The target is an archaeal tRNA (cytidine(56)-2'-O)-methyltransferase.

Target sequence: MIEVLRLTHRIRRDPRLSSHVALTARAFLADKIYYSGDRDSKFESSINNTVNRFGGPFEILYVEDALKFVKKRKENGFLIIHTTMYGLKLDGVINKIKASKNILIIIGSERVEPGFYELSDYNVSVTNQPHSEVAALAVFLHMLKNGEEFDHKFKDSKLTINPDKAGKVVVEKR

Starting minibinder: DQEYLDQVRRMKDMVRGGMADYDFRTAQAAAAKRLENPEAMRVDYAKASPEQLLSALAFMEKQLIARQ

All structures and binding changes here are computed predictions, not measurements.

## Mutant 1: D21P, D23G

The binder's loop residue Asp21 grazes the target's Tyr86, while Asp23, in helix 2, hydrogen-bonds to the backbone of target Arg111 and Val112. Following D21P and D23G, the target is predicted to be bound far worse than by the starting design, which remains the working design. No reliable complex emerges. Glycine cannot make side-chain hydrogen bonds and proline restricts the loop, so either could be responsible.

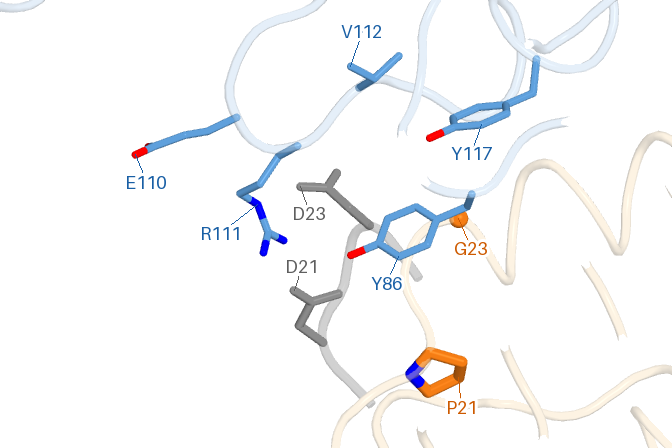
D21P and D23G overlaid on the earlier pose near target Tyr86, Arg111 and Val112, with old side chains gray, new ones orange and target residues blue. In every panel, a dashed line is a polar contact in that particular model; only those that persist from model to model count as bonds in the text.

## Mutant 2: M14L, F24R, A30L

Binder Met14 and Phe24 both rest against target Tyr86, and Ala30 against target Tyr117. Relative to the working design, M14L, F24R and A30L seem to strongly disfavor complex formation. The binder's placement becomes uncertain. A charge beside Tyr86 may be costly, as may extra bulk at position 30.

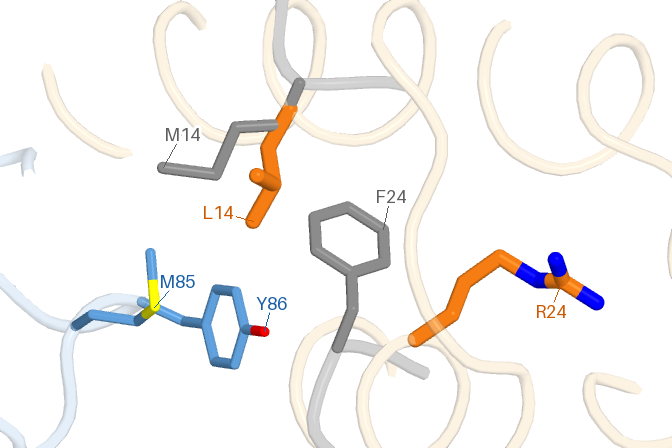
M14L and F24R overlaid on the earlier pose beside target Met85 and Tyr86.

## Mutant 3: E3K, D21F, R34G

Binder Glu3 touches target Gly92 and Val93, Asp21 skims Tyr86, and Arg34 hydrogen-bonds to the backbone of Tyr117, Ser120 and Asp121. With the working design as baseline, E3K, D21F and R34G sharply lower predicted affinity. There is no dependable pose, but I suspect R34G, which removes the bonding side chain and puts a poor helix former in helix 2.

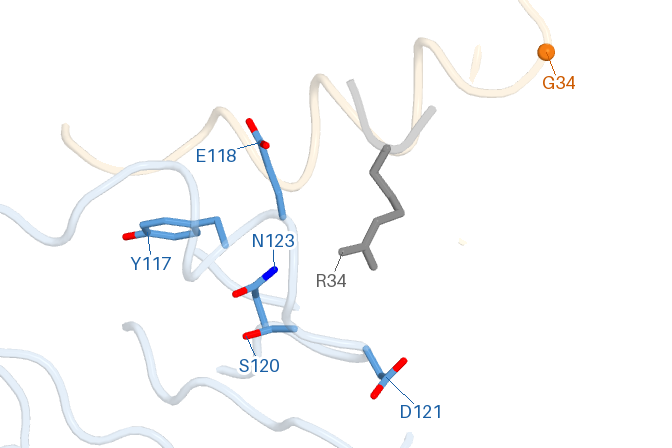
R34G overlaid on the earlier pose near target Tyr117, Ser120 and Asp121.

## Mutant 4: Y22R, K33M

Binder Tyr22 lies against target Arg111, and Lys33 forms a salt bridge with target Glu118. The computed effect of Y22R and K33M is greatly reduced target engagement, with no convincing arrangement of the chains. Charge could explain it: Arg22 would face another arginine, and methionine cannot pair with a carboxylate.

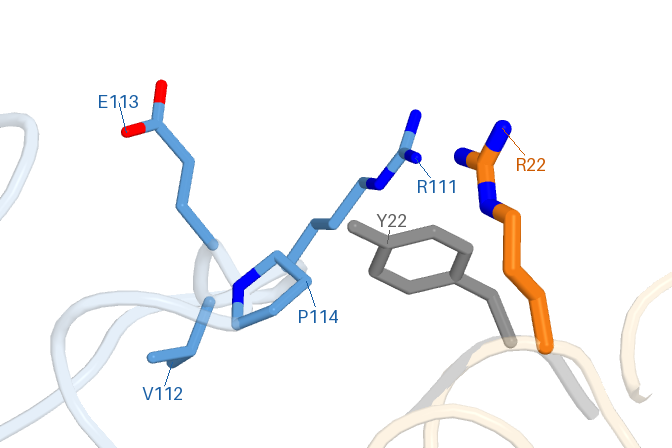
Y22R beside target Arg111 and Pro114.

## Mutant 5: E3P, M19R, T26A

Binder Glu3 meets target Gly92 and Val93, loop residue Met19 contacts Tyr86, and Thr26 sits against Pro114 and Tyr117. Engineered into the working design, E3P, M19R and T26A tighten predicted binding, and this mutant becomes the working design.

Pro3 and Ala26 keep their predecessors' partners, while Arg19 finds no consistent one. Binder Tyr22 now reaches Pro114, and Asp23 gains contact and a hydrogen bond with Tyr117, though Arg34 loses its bond to Asp121. The smaller, helix-favoring alanine may let helix 2 settle closer, and proline is often tolerated in a helix's first turn, but no change is tested alone.

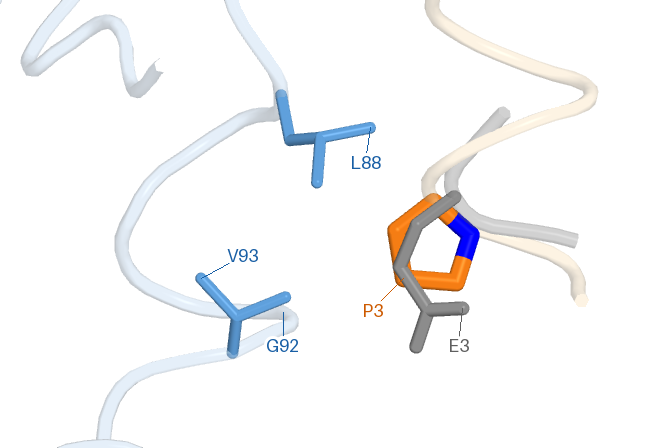
E3P near target Leu88, Gly92 and Val93.

## Mutant 6: F24W, A26Y, A27V

In binder helix 2, Phe24 contacts target Tyr86, Ala26 faces Pro114 and Tyr117, and Ala27 touches both tyrosines. Following F24W, A26Y and A27V, the target is expected to be bound far worse than by the working design. The binder has no credible position. All three side chains grow, probably crowding a close-fitting surface.

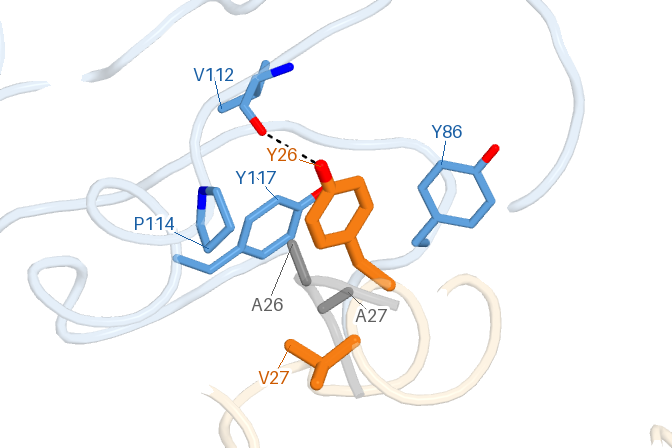
A26Y and A27V against target Tyr86, Pro114 and Tyr117.

## Mutant 7: D23E, K33Y

Binder Asp23 now nestles against target Tyr86 and Tyr117, hydrogen-bonding to Tyr117 and the Val112 backbone. Lys33 only brushes Glu118. Relative to the working design, D23E and K33Y are predicted to disfavor the complex heavily, leaving its geometry unresolved. Glutamate's extra methylene may misplace the carboxylate, although losing the positive charge near Glu118 could also matter.

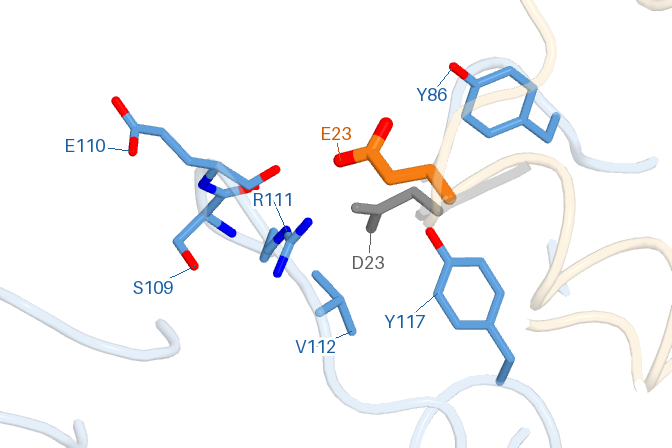
D23E overlaid on the earlier pose among target Tyr86, Val112 and Tyr117.

## Mutant 8: Q7Y, A26M

Gln7, in binder helix 1, hydrogen-bonds to the target's Tyr86 backbone and lies along Gly87 and Leu88. Ala26 faces Pro114 and Tyr117. Against the working design, Q7Y and A26M lower modelled affinity.

Both new residues touch the same surfaces, but Tyr7 lacks the hydrogen bond. Binder Tyr22 leaves Pro114 and bonds to the Val112 backbone, while Asp23 loses that bond and its packing against Tyr117. Met14 gains contact with target Asn128. Methionine may be nudging helix 2 out of place.

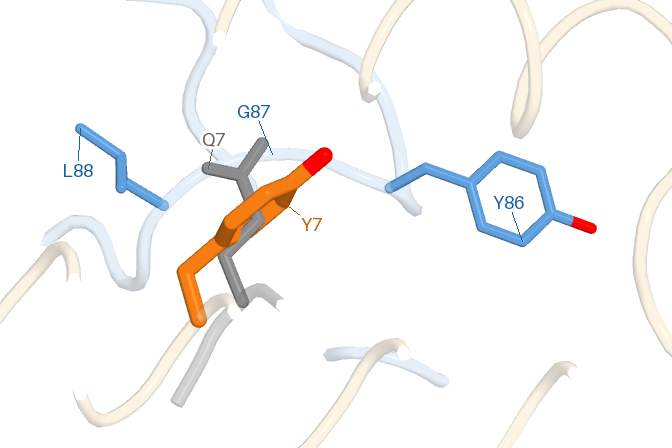
Q7Y alongside target Tyr86, Gly87 and Leu88.

## Mutant 9: Y22E, D23Q, F24L

Binder Tyr22 leans on target Arg111 and Pro114, Asp23 bonds to Val112 and Tyr117, and Phe24 meets Tyr86. The predicted effect of Y22E, D23Q and F24L is weaker engagement than with the working design.

Glu22 forms a salt bridge with Arg111 but gives up Pro114. Gln23 keeps both hydrogen bonds and adds packing against Val112, Leu24 still touches Tyr86, and Pro3 picks up Leu88. These contacts do not readily explain the decline, though two aromatic rings are gone.

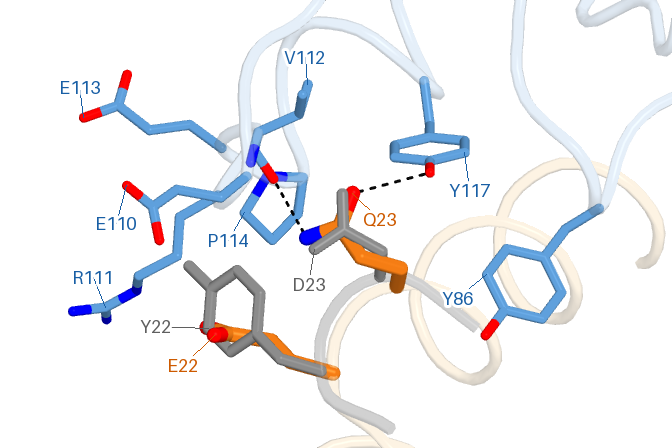
Y22E and D23Q near target Arg111, Val112, Pro114 and Tyr117.

## Mutant 10: D21R, A27S

In the working design, Asp21 hydrogen-bonds to target Tyr86, and Ala27 contacts Tyr86 and Tyr117. Introducing D21R and A27S greatly loosens predicted binding, and no trustworthy pose remains. Arginine is unlikely to reproduce aspartate's short-range bond, and serine brings a hydroxyl to an aromatic surface.

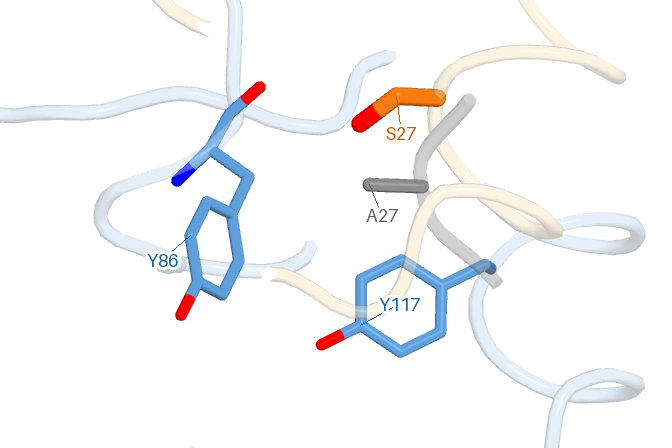
A27S overlaid on the earlier pose beside target Tyr86 and Tyr117.

## Mutant 11: D23I, F24V

Binder Asp23 bonds to target Val112 and Tyr117, and its neighbor Phe24 rests on Tyr86. Following D23I and F24V, the target should, by prediction, be bound far less well than by the working design. The docking is indeterminate. Isoleucine has no polar group for those bonds, and consecutive beta-branched residues may destabilize the helix.

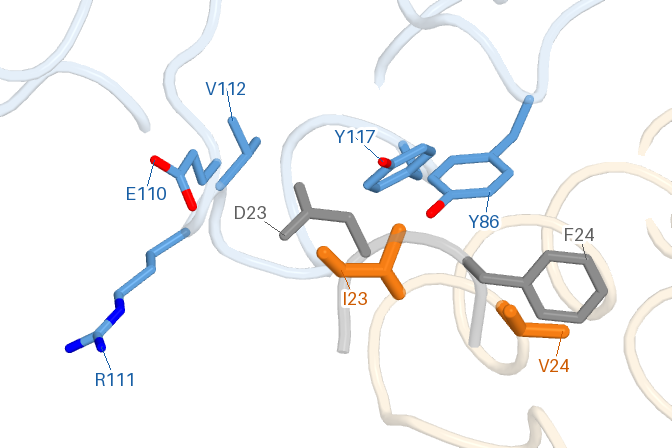
D23I and F24V near target Tyr86, Val112 and Tyr117.

## Mutant 12: P3S, Q7V, D23W

Binder Pro3 touches target Gly92 and Val93, while Gln7 and Asp23 bond to the backbone of Tyr86 and Val112, respectively. Relative to the working design, P3S, Q7V and D23W seem to make complex formation much less favorable. With no settled pose, I can only infer that both helices lose a polar anchor and that tryptophan is too bulky.

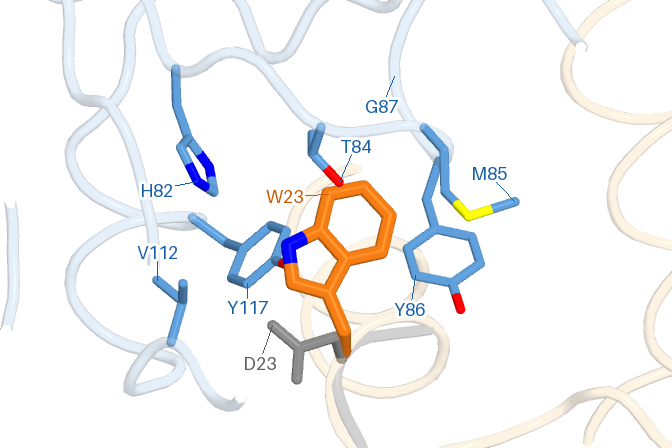
D23W overlaid on the earlier pose among target Tyr86, Val112 and Tyr117.

## Mutant 13: M11L, A29R

Met11, in binder helix 1, makes only glancing contact with target Tyr86, and Ala29, in helix 2, has no regular partner. With the working design as baseline, M11L and A29R raise predicted affinity, and both are carried forward.

Leu11 sits against Tyr86, Arg29 forms a salt bridge with target Glu118, and Ala30 now touches Glu118 too. Fuller hydrophobic packing and a complementary charge could each contribute, and neither sacrifices an established interaction.

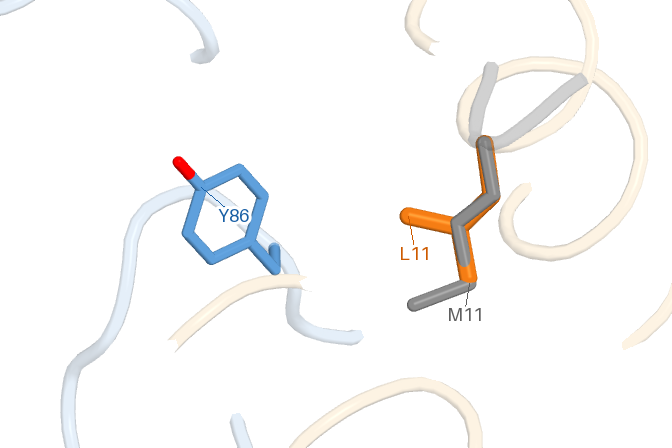
M11L beside target Tyr86.

## Mutant 14: Q7N, D21E, A30V

Binder Gln7 and Asp21 both hydrogen-bond to target Tyr86, and Ala30 abuts Tyr117 and Glu118. The modelled effect of Q7N, D21E and A30V is much poorer engagement than with the new working design. No well-defined complex is found. The changes look conservative, but a shorter amide and a longer acid may miss their partners, and valine may crowd Tyr117.

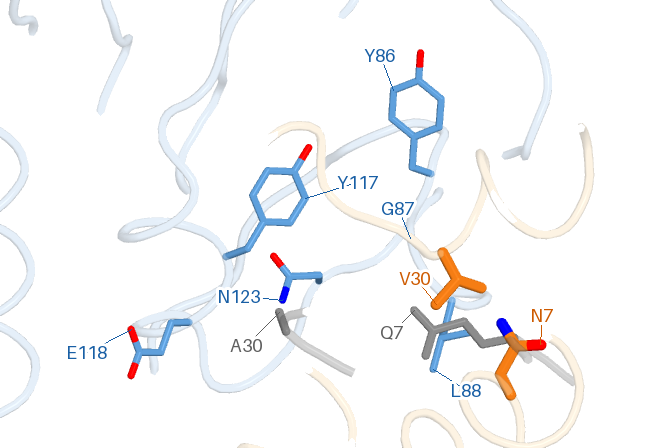
Q7N and A30V near target Tyr86, Leu88, Tyr117 and Glu118.

## Mutant 15: Q7M, L11V, D23R

Binder Gln7, Leu11 and Asp23 all contact target Tyr86, with Asp23 also bonding to Val112 and Tyr117. Built into the working design, Q7M, L11V and D23R loosen predicted binding severely, leaving the binder's orientation in doubt. Methionine lacks the amide, valine has less reach, and arginine brings a long cation near target Arg111; any could contribute.

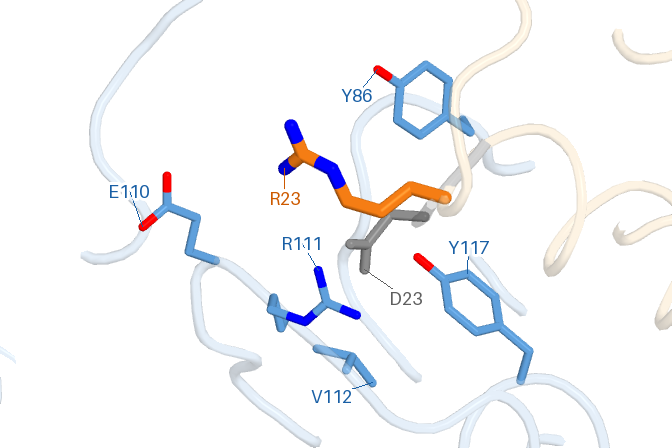
D23R near target Tyr86, Arg111, Val112 and Tyr117.

## What the target wants

The best design is mutant 13, which carries E3P, M11L, M19R, T26A and A29R and is predicted to bind far better than the start, with a confidently modelled interface.

Final sequence: DQPYLDQVRRLKDMVRGGRADYDFRAAQRAAAKRLENPEAMRVDYAKASPEQLLSALAFMEKQLIARQ

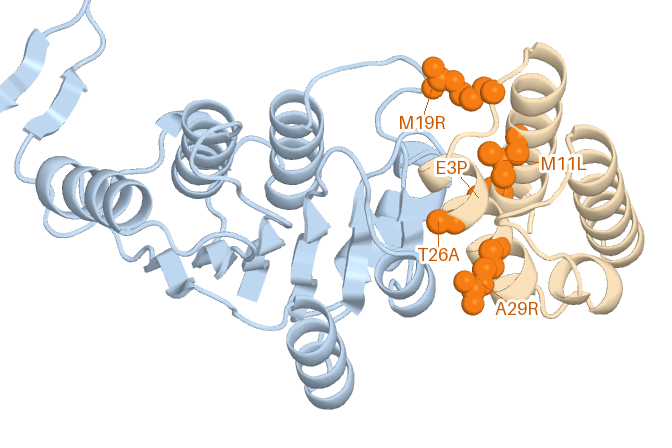
The final complex, with the target pale blue, the binder pale orange and side chains that differ from the start as orange spheres.

Since every mutant combines changes, preferences at single positions are inferences. The predictions favor a binder built around the target's Tyr86 and Tyr117. Binder Leu11, Met14 and Phe24 give Tyr86 hydrophobic cover, and Arg19 also touches it in the final model. Small residues at 26, 27 and 30, all alanine here, suit the surface around Tyr117, while aromatic Tyr22 spans target Arg111 and Pro114.

The favored polar side chains have particular reach: Gln7 to the Tyr86 backbone, Asp21 to Tyr86, and Asp23 to Tyr117 and the Val112 backbone. Arg10 and Arg34 bond to the backbone of target Gly87 and Ser120, respectively, and basic residues at 29 and 33 complement target Glu118.

The predictions argue against enlarging the three alanines, placing a positive charge near Arg111, or replacing Gln7, Asp21, Asp23 or Phe24, even with close relatives. They favor keeping that core and adding contacts at its margins.